# Fitting a minibinder to a phosphate-binding protein

How can a small helical protein cover an exposed hydrophobic patch while also satisfying the polar and charged groups around it? That is the problem at this site on a phosphate ABC transporter substrate-binding protein from Gammaproteobacteria.

Target: MKKLLTLMAATFISFNAAAGMVVIGNSAGVDALTNADVKKLFMGKSNQLGNGSKAQIIELVDGAAGRIAFHEVATGRSESQLQSVWARLVFTGKAEAPVQVADYSAVINQVATNANAIGYVDEAALTGDVKVLLKY

Starting 80-residue binder: SVAAIKATIRGNFGKAAKLIAILAGDPAFAKDVKHGRKVLTVLKRFFNSGPDEAQLKEVRDLSQKLVAKLQKAEEKRLNQ

Predicted structure:
């Protein structure tokens, strides 16, 4: 009983620890994305923004805490699962690996300067230079 | 063994890097070099991501296929 409740509480804390993650896009780009759209884009299943443009996916570098937290809620994939997906897509020529940057400031800069770029940040890192497309 | 699988992967990375370097000297093979570099980069990232044994076998398989593709390109280059 207590162990079950503790496990459920830890599971909620994990989801809540990822609370405040947002997907951002260029101010001249699309206005919103669905959960399904984001999952497909960040897993390389689609490159379509829905406005006729192809997405440029912006990721934090491998192993970054924000990257792990984002994928927990957005795709449900671990680091090795993500790398498996992208290795197969790149090997077969079906997709190119996302652009990687070191921190949220760099994510915002990439998104602010590229009309088709999509990235993620903690909500606390938002500036007025970008649009929020999805909040978790 | 996991150690043997990892040793094979590292060997394949070395072979791929050498073949890419050889092919990079010939503009006729620029596409093979570009693709080979992209694949090698993502395979190294996959290898370093904490893969389990099944995923390590996948890295081994893909690295072997990469070497084979690059060997074919080098054979074609030498026959020109």
């Amino acid at each position: 009983m207590k162990k079950l409740l503790t496990l459920m509480a830890a599971t909620f804390i994990s989801f809540n620890a990822a609370a405040g993650m947002v997907v951002i896009g260029n101010s001249a780009g699309v206005d919103a994305l669905t959960n399904a759209d984001v999952k497909k884009l960040f897993m390389g299943k689609s490159n379509q923004l829905g406005n006729g443009s192809k997405a440029q996916i912006i990721e934090l570098v491998d192993g970054a805490a924000g990257r792990i937290a984002f994928h927990e809620v957005a795709t449900g994939r671990s680091e090795s699962q993500l790398q498996s997906v992208w290795a197969r897509l790149v090997f077969t020529g079906k997709a190119e690996a996302p652009v990687q940057v070191a921190d949220y400031s760099a994510v915002i800069n990439q998104v602010a300067t590229n009309a088709n770029a999509i990235g993620y940040v903690d909500e606390a890192a938002l500036t007025g230079d970008v649009k929020v497309l999805l909040k978790y | 063994s996991v150690a043997a699988i990892k040793a094979t992967i590292r060997g394949n990375f070395g072979k791929a890097a050498k073949l890419i370097a050889i092919l990079a000297g010939d503009p006729a093979f620029a596409k093979d070099v570009k693709h080979g570099r992209k694949v090698l980069t993502v395979l190294k990232r996959f290898f370093n991501s904490g893969p389990d044994e099944a995923q390590l076998k996948e890295v081994r398989d893909l690295s072997q296929k990469l070497v084979a593709k690059l060997q074919k390109a080098e054979e074609k280059r030498l026959n020109q």

All structures and binding effects here come from computation, with none measured experimentally.

Initially, the binder's V39, V42, L62 and K65 cover the patch formed by target A87, V90 and F91. Around it, binder K38, R45 and E58 form salt bridges with target E96, D62 and R88, respectively. Each candidate makes changes to the working design, the best binder so far.

## Candidate 1

What does V42A+F46Y+E75V do?

Prediction: It is expected to reduce affinity sharply. Binder V42 lies against target A87 and V90, binder F46 meets target Q83 and S84, and binder E75 has no lasting contact. The candidate cannot be placed reliably, so the cause is unclear.

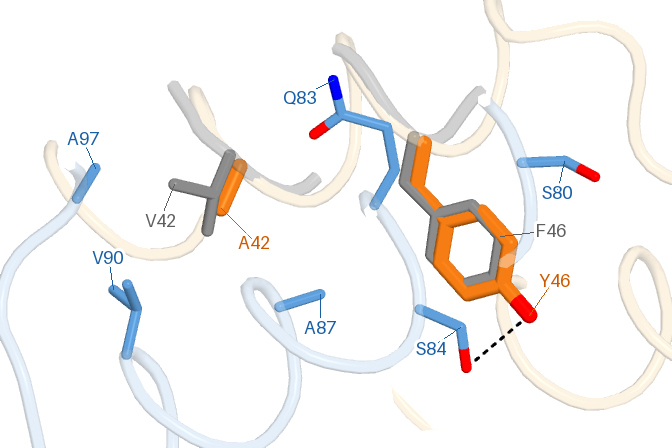
F46Y and V42A near target Q83, S84, A87 and V90, with old side chains gray, new ones orange and target residues blue. Throughout, dashed lines are the polar contacts of just the one model drawn; the text counts only contacts that most of the models share.

## Candidate 2

How does S49E+G50E fare?

Prediction: Binding is predicted to weaken greatly. Binder S49 rests against target E79, S80 and Q83, while G50, in a binder loop, grazes target S80. No dependable complex emerges, but added negative charge might repel target E79.

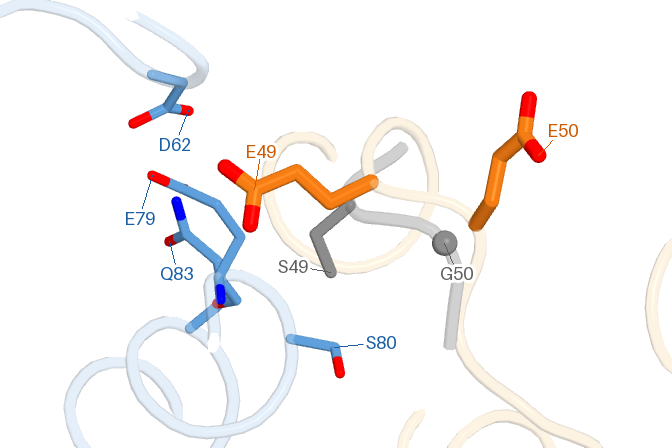
S49E and G50E, overlaid on the earlier pose, near target E79, S80 and Q83.

## Candidate 3

What follows from H35I+R45N+F46H?

Prediction: A large drop in affinity is expected. Isoleucine cannot reproduce binder H35's hydrogen bonds to the target backbone at V90 and F91, and asparagine lacks the charge to pair with target D62. Either could matter, though the new arrangement is uncertain.

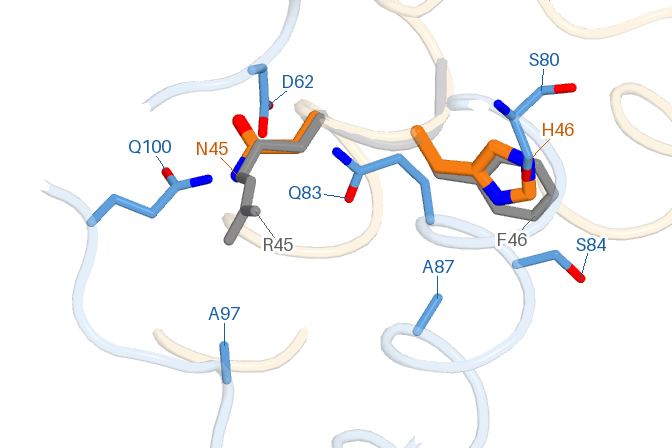
F46H and R45N, overlaid on the earlier pose, near target D62, Q83 and S84.

## Candidate 4

Does R45Q+F46Q+E58T alter binding?

Prediction: Affinity is expected to stay about level, and the working design stands. The salt bridges to target D62 and R88 disappear. New hydrogen bonds may compensate: binder Q46 reaches the backbone of target Q83, while binder S49 and D52 bond to target Q83 and S80, respectively.

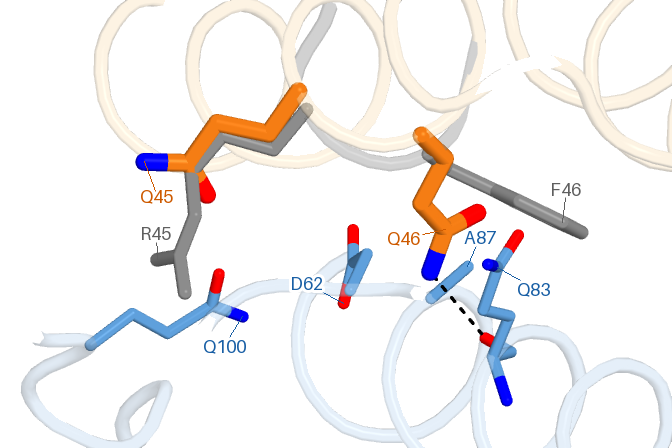
F46Q and R45Q near target D62, Q83 and Q100, with the old binder overlaid on the new pose.

## Candidate 5

What is the effect of F46H+E58N?

Prediction: The pair is predicted to weaken binding severely. It replaces the phenyl ring lying on target Q83 and S84 and removes the charge facing target R88. Without a trustworthy complex, neither change can be singled out.

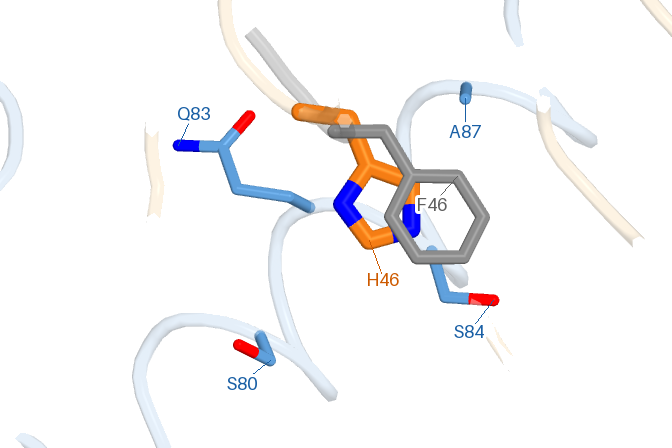
F46H near target Q83 and S84.

## Candidate 6

How does the site respond to H35V+V42I+L62I?

Prediction: Affinity is expected to fall steeply. The original residues collectively touch target A87, V90 and F91. The new placement is unresolved, but valine cannot make histidine's hydrogen bonds, and the isoleucines may fit poorly despite being hydrophobic.

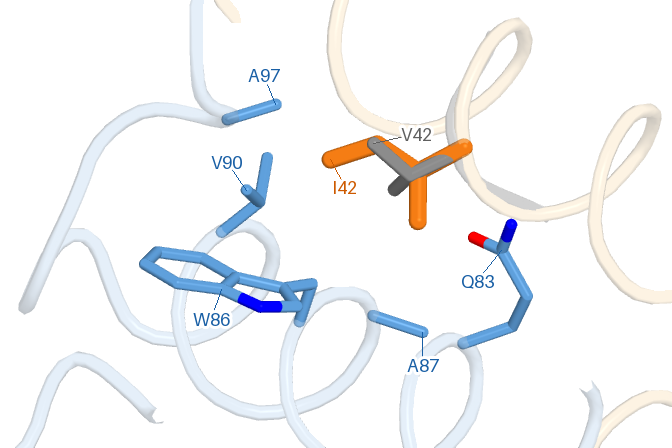
V42I, overlaid on the earlier pose, near target A87 and V90.

## Candidate 7

What happens with F46Y+L62M?

Prediction: It is predicted to strengthen binding and becomes the working design. Binder Y46 keeps the packing on target Q83 and S84 and adds a hydrogen bond to the latter. Binder M62 touches target A87 as well as F91, perhaps because its flexible, unbranched chain reaches further than leucine. Either change could outweigh the loss of binder H35's bond to target V90.

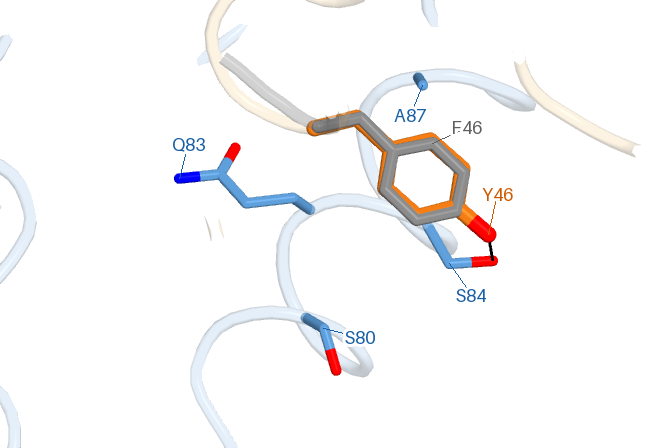
F46Y near target Q83, S84 and A87.

## Candidate 8

Where does V39W+M62I lead?

Prediction: Much weaker binding is predicted, with no reliable placement. Tryptophan may be too bulky for valine's spot on target V90 and F91, and isoleucine may not span target A87 and F91 as methionine does.

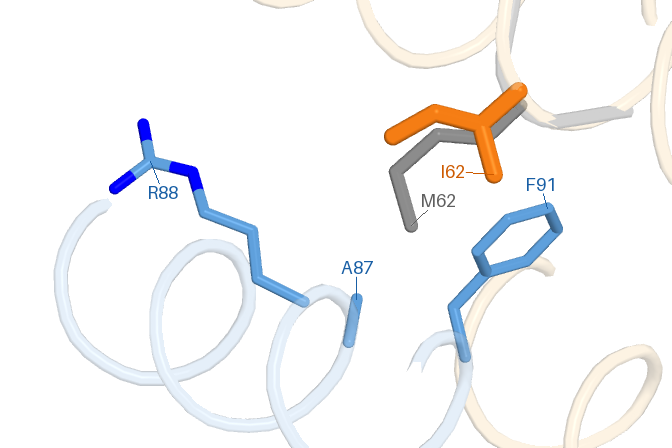
M62I, overlaid on the earlier pose, near target A87, R88 and F91.

## Candidate 9

How does V42A+K65E+L66F compare?

Prediction: It is expected to enhance affinity, and all three changes carry forward. Binder F66 lies against target F91, which leucine only brushed, so aromatic packing may contribute. Binder A42 and E65 retain their predecessors' contacts, while binder R45 gains packing on target Q83 and binder Y46 on target A87. V42A also appears in candidate 1, suggesting that its companions matter.

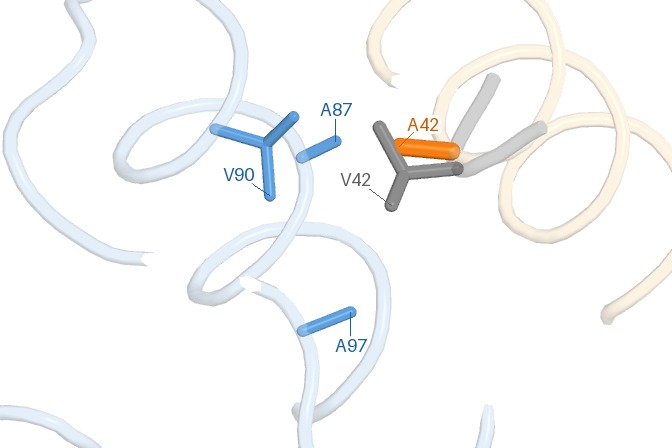
V42A near target A87, V90 and A97.

## Candidate 10

What comes of K38A+R45E+E58S?

Prediction: These changes are predicted to weaken binding markedly. The salt bridges to target E96, D62 and R88 all vanish, and binder E45 puts a negative charge beside target D62. Lost attraction and added repulsion plausibly combine.

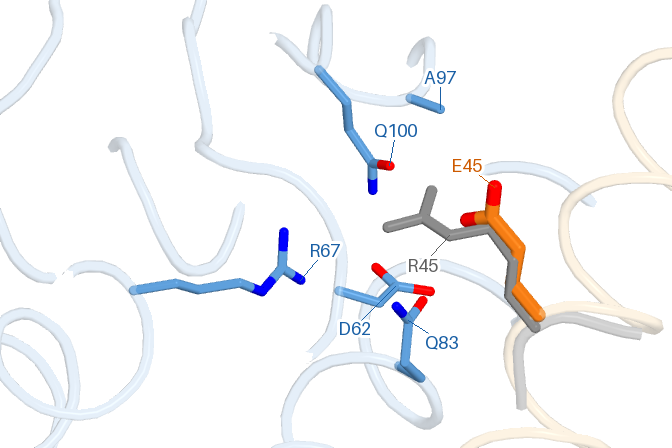
R45E near target D62, R67 and Q83.

## Candidate 11

What does S49M+Q55R do to affinity?

Prediction: It is expected to reduce it greatly. Binder S49 sits against target E79, S80 and Q83, and binder Q55 hydrogen-bonds to target S80. Longer side chains may crowd this polar edge, although their positions cannot be established.

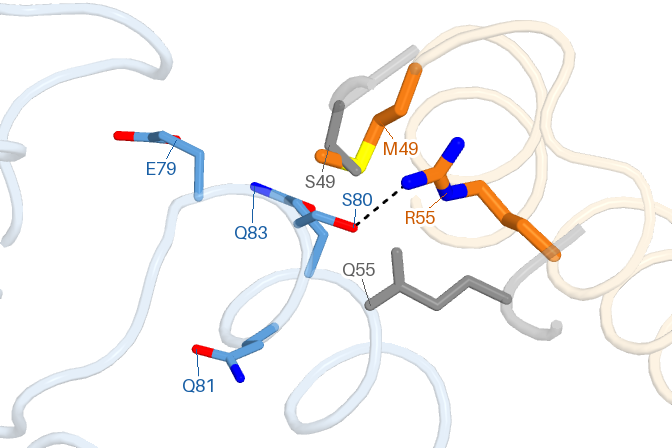
S49M and Q55R near target E79, S80 and Q83.

## Candidate 12

How does A42S+Y46H+E58D perform?

Prediction: Binding is predicted to be far weaker. Binder S42 loses contact with target A87, and binder M62 loses target F91. Binder D58 still pairs with target R88, but neither it nor binder H46 hydrogen-bonds to target S84. Preserving charge apparently does not ensure a good fit.

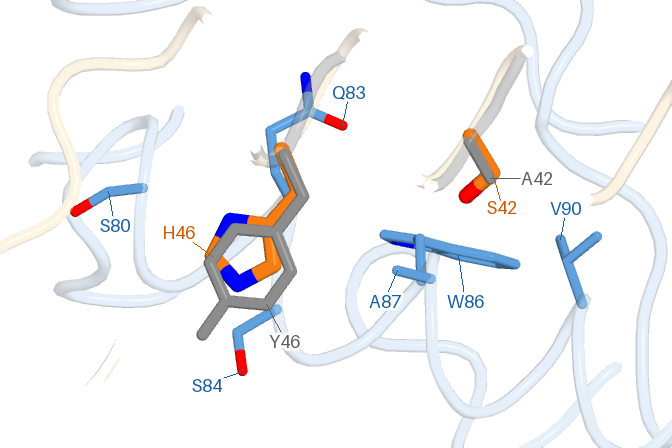
Y46H and A42S near target S84, A87 and V90.

## Candidate 13

What results from K38M+A42T+R45K?

Prediction: A major loss of affinity is expected. Binder M38 touches target V90 and E96 but cannot form a salt bridge, and binder K45 bonds to target Q100 instead of D62. Binder T42 keeps alanine's contacts, so the lost charge pairs are the more visible suspects.

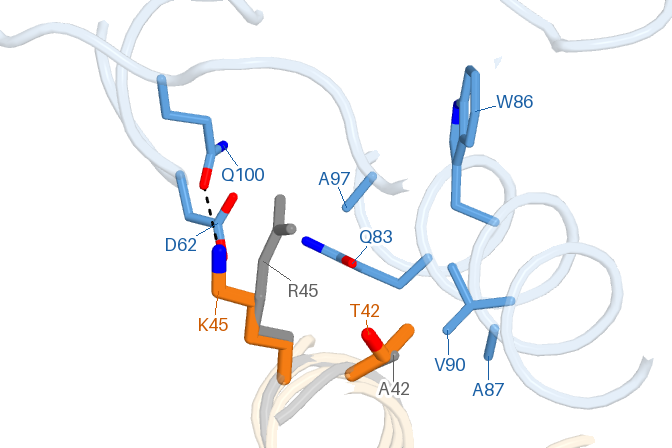
R45K and A42T near target D62, A87, V90 and Q100.

## Candidate 14

Does Y46F+K69Q shift the balance?

Prediction: Binding is predicted to be essentially unchanged, so the working design stays. Binder F46 keeps the packing on target Q83, S84 and A87 without tyrosine's hydrogen bond. Binder Q69 touches target F91 as lysine did, and binder H35 gains packing there. The hydroxyl therefore seems dispensable in this setting.

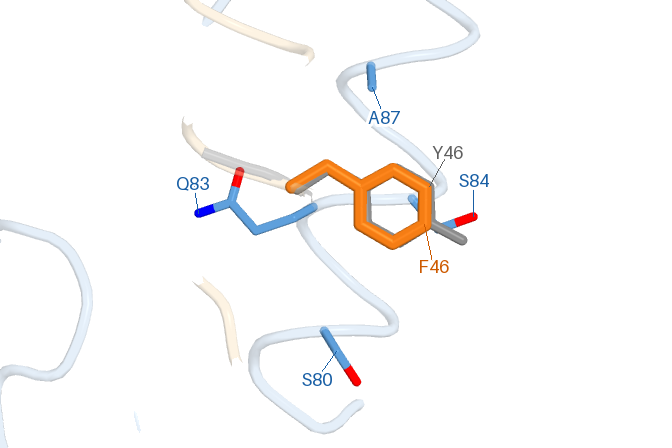
Y46F near target Q83, S84 and A87.

## Candidate 15

What about V39I+R45Q+Q55H?

Prediction: It is expected to reduce affinity substantially. The changes enlarge a side chain on target V90 and F91, remove the charge facing target D62 and replace a hydrogen-bond partner of target S80. No credible complex emerges to explain the result. R45Q is tolerated in candidate 4, so it need not be responsible.

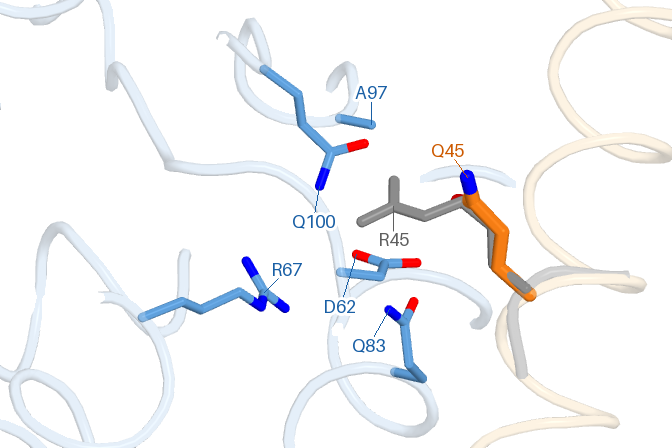
R45Q, overlaid on the earlier pose, near target D62, R67 and Q83.

## Candidate 16

How does H35L+Q55H affect binding?

Prediction: It is predicted to weaken it sharply. Binder H35 bonds to the backbone of target F91, and binder Q55 to target S80. The new geometry is uncertain, but anchors at both ends of the site may be disturbed.

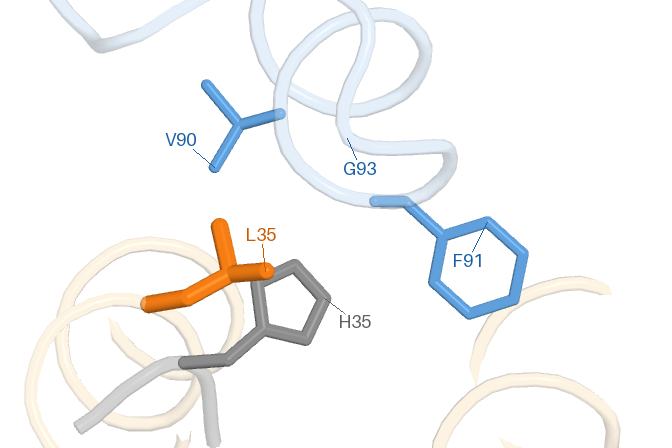
H35L near target V90, F91 and G93.

## Candidate 17

What if M62L+E65K restores two starting residues?

Prediction: Far lower affinity is expected, with no settled pose. In the working design, M62 spans target A87, R88 and F91, and binder E65 touches target F91. Like candidate 1, this binder combines A42 with L62 and K65, hinting that the small alanine needs M62, E65 or both.

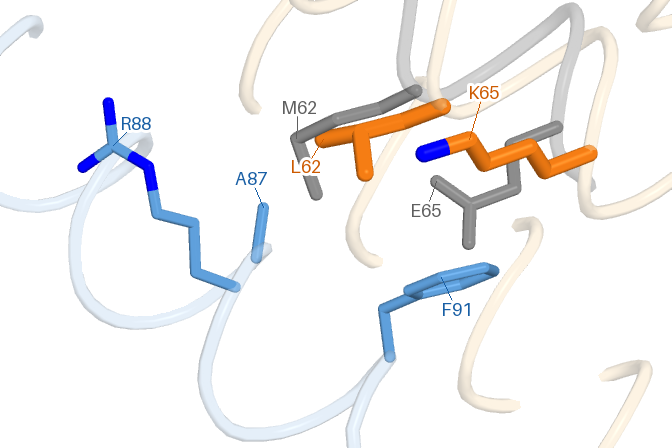
M62L and E65K near target A87, R88 and F91.

## Candidate 18

What does S49T+M62W bring?

Prediction: It is predicted to weaken binding greatly. Binder T49 loses contact with target E79, while binder W62 keeps target A87 and R88 but misses F91. A rigid indole may follow this surface less well than methionine.

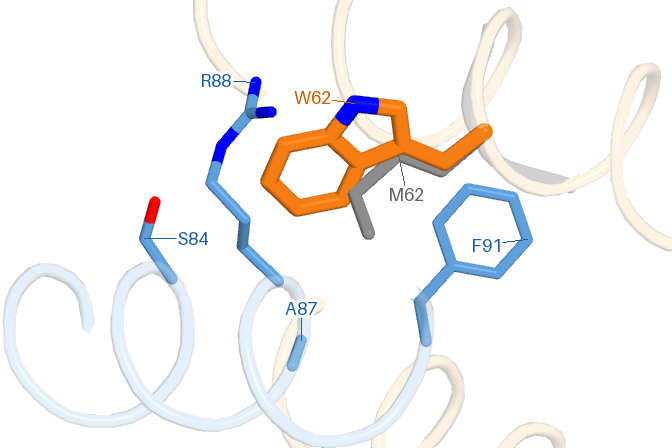
M62W near target A87, R88 and F91.

## Candidate 19

How does R45S+E58A turn out?

Prediction: Affinity is expected to drop steeply. Binder S45 replaces the salt bridge to target D62 with a hydrogen bond, and binder A58 loses target S84 and R88. Unlike candidate 4, this one gains no bonds elsewhere, which may explain the difference.

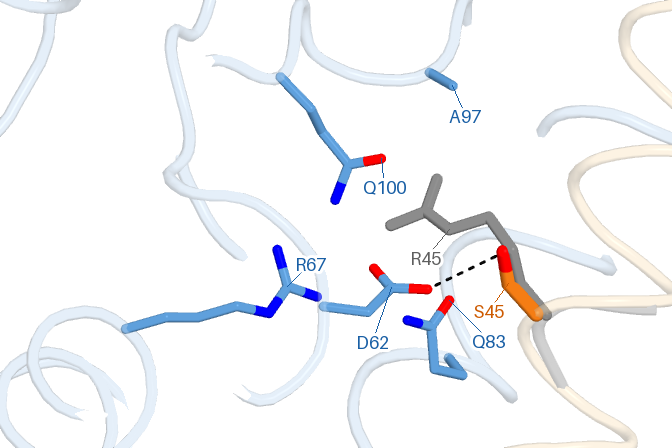
R45S near target D62, R67 and Q83.

## What this target wants

The best design overall is candidate 9, carrying V42A+F46Y+L62M+K65E+L66F relative to the start.

Final sequence: SVAAIKATIRGNFGKAAKLIAILAGDPAFAKDVKHGRKVLTALKRYFNSGPDEAQLKEVRDMSQEFVAKLQKAEEKRLNQ

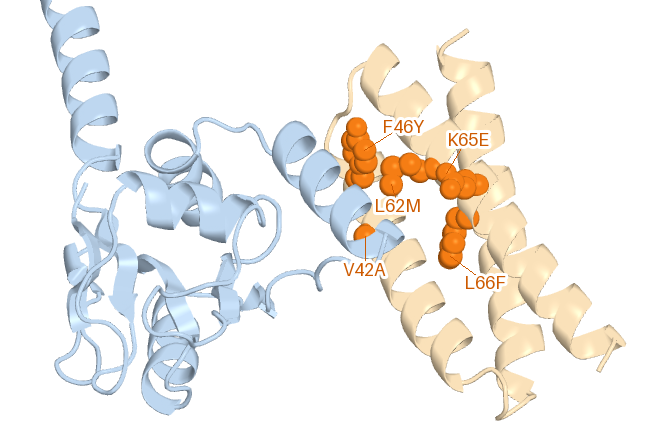
The final complex, with the target pale blue, the binder pale orange and side chains that differ from the start as orange spheres.

The predictions favor close hydrophobic coverage of target A87, V90 and F91. The binder supplies compact V39 and A42, flexible M62 and aromatic F66, with E65 and K69 also lining target F91. At binder position 46, either tyrosine or phenylalanine appears to suit target Q83, S84 and A87.

Around that core, they favor positive K38 and R45 and negative E58 on the binder, facing target E96, D62 and R88, respectively. They also favor keeping the binder's hydrogen-bonding H35 and Q55 and its small S49.

They disfavor combinations that remove salt bridges without compensation, enlarge binder positions 39 or 49, put histidine at 46, or put isoleucine or tryptophan at 62. Because every candidate makes several changes, these preferences for single positions remain inferences.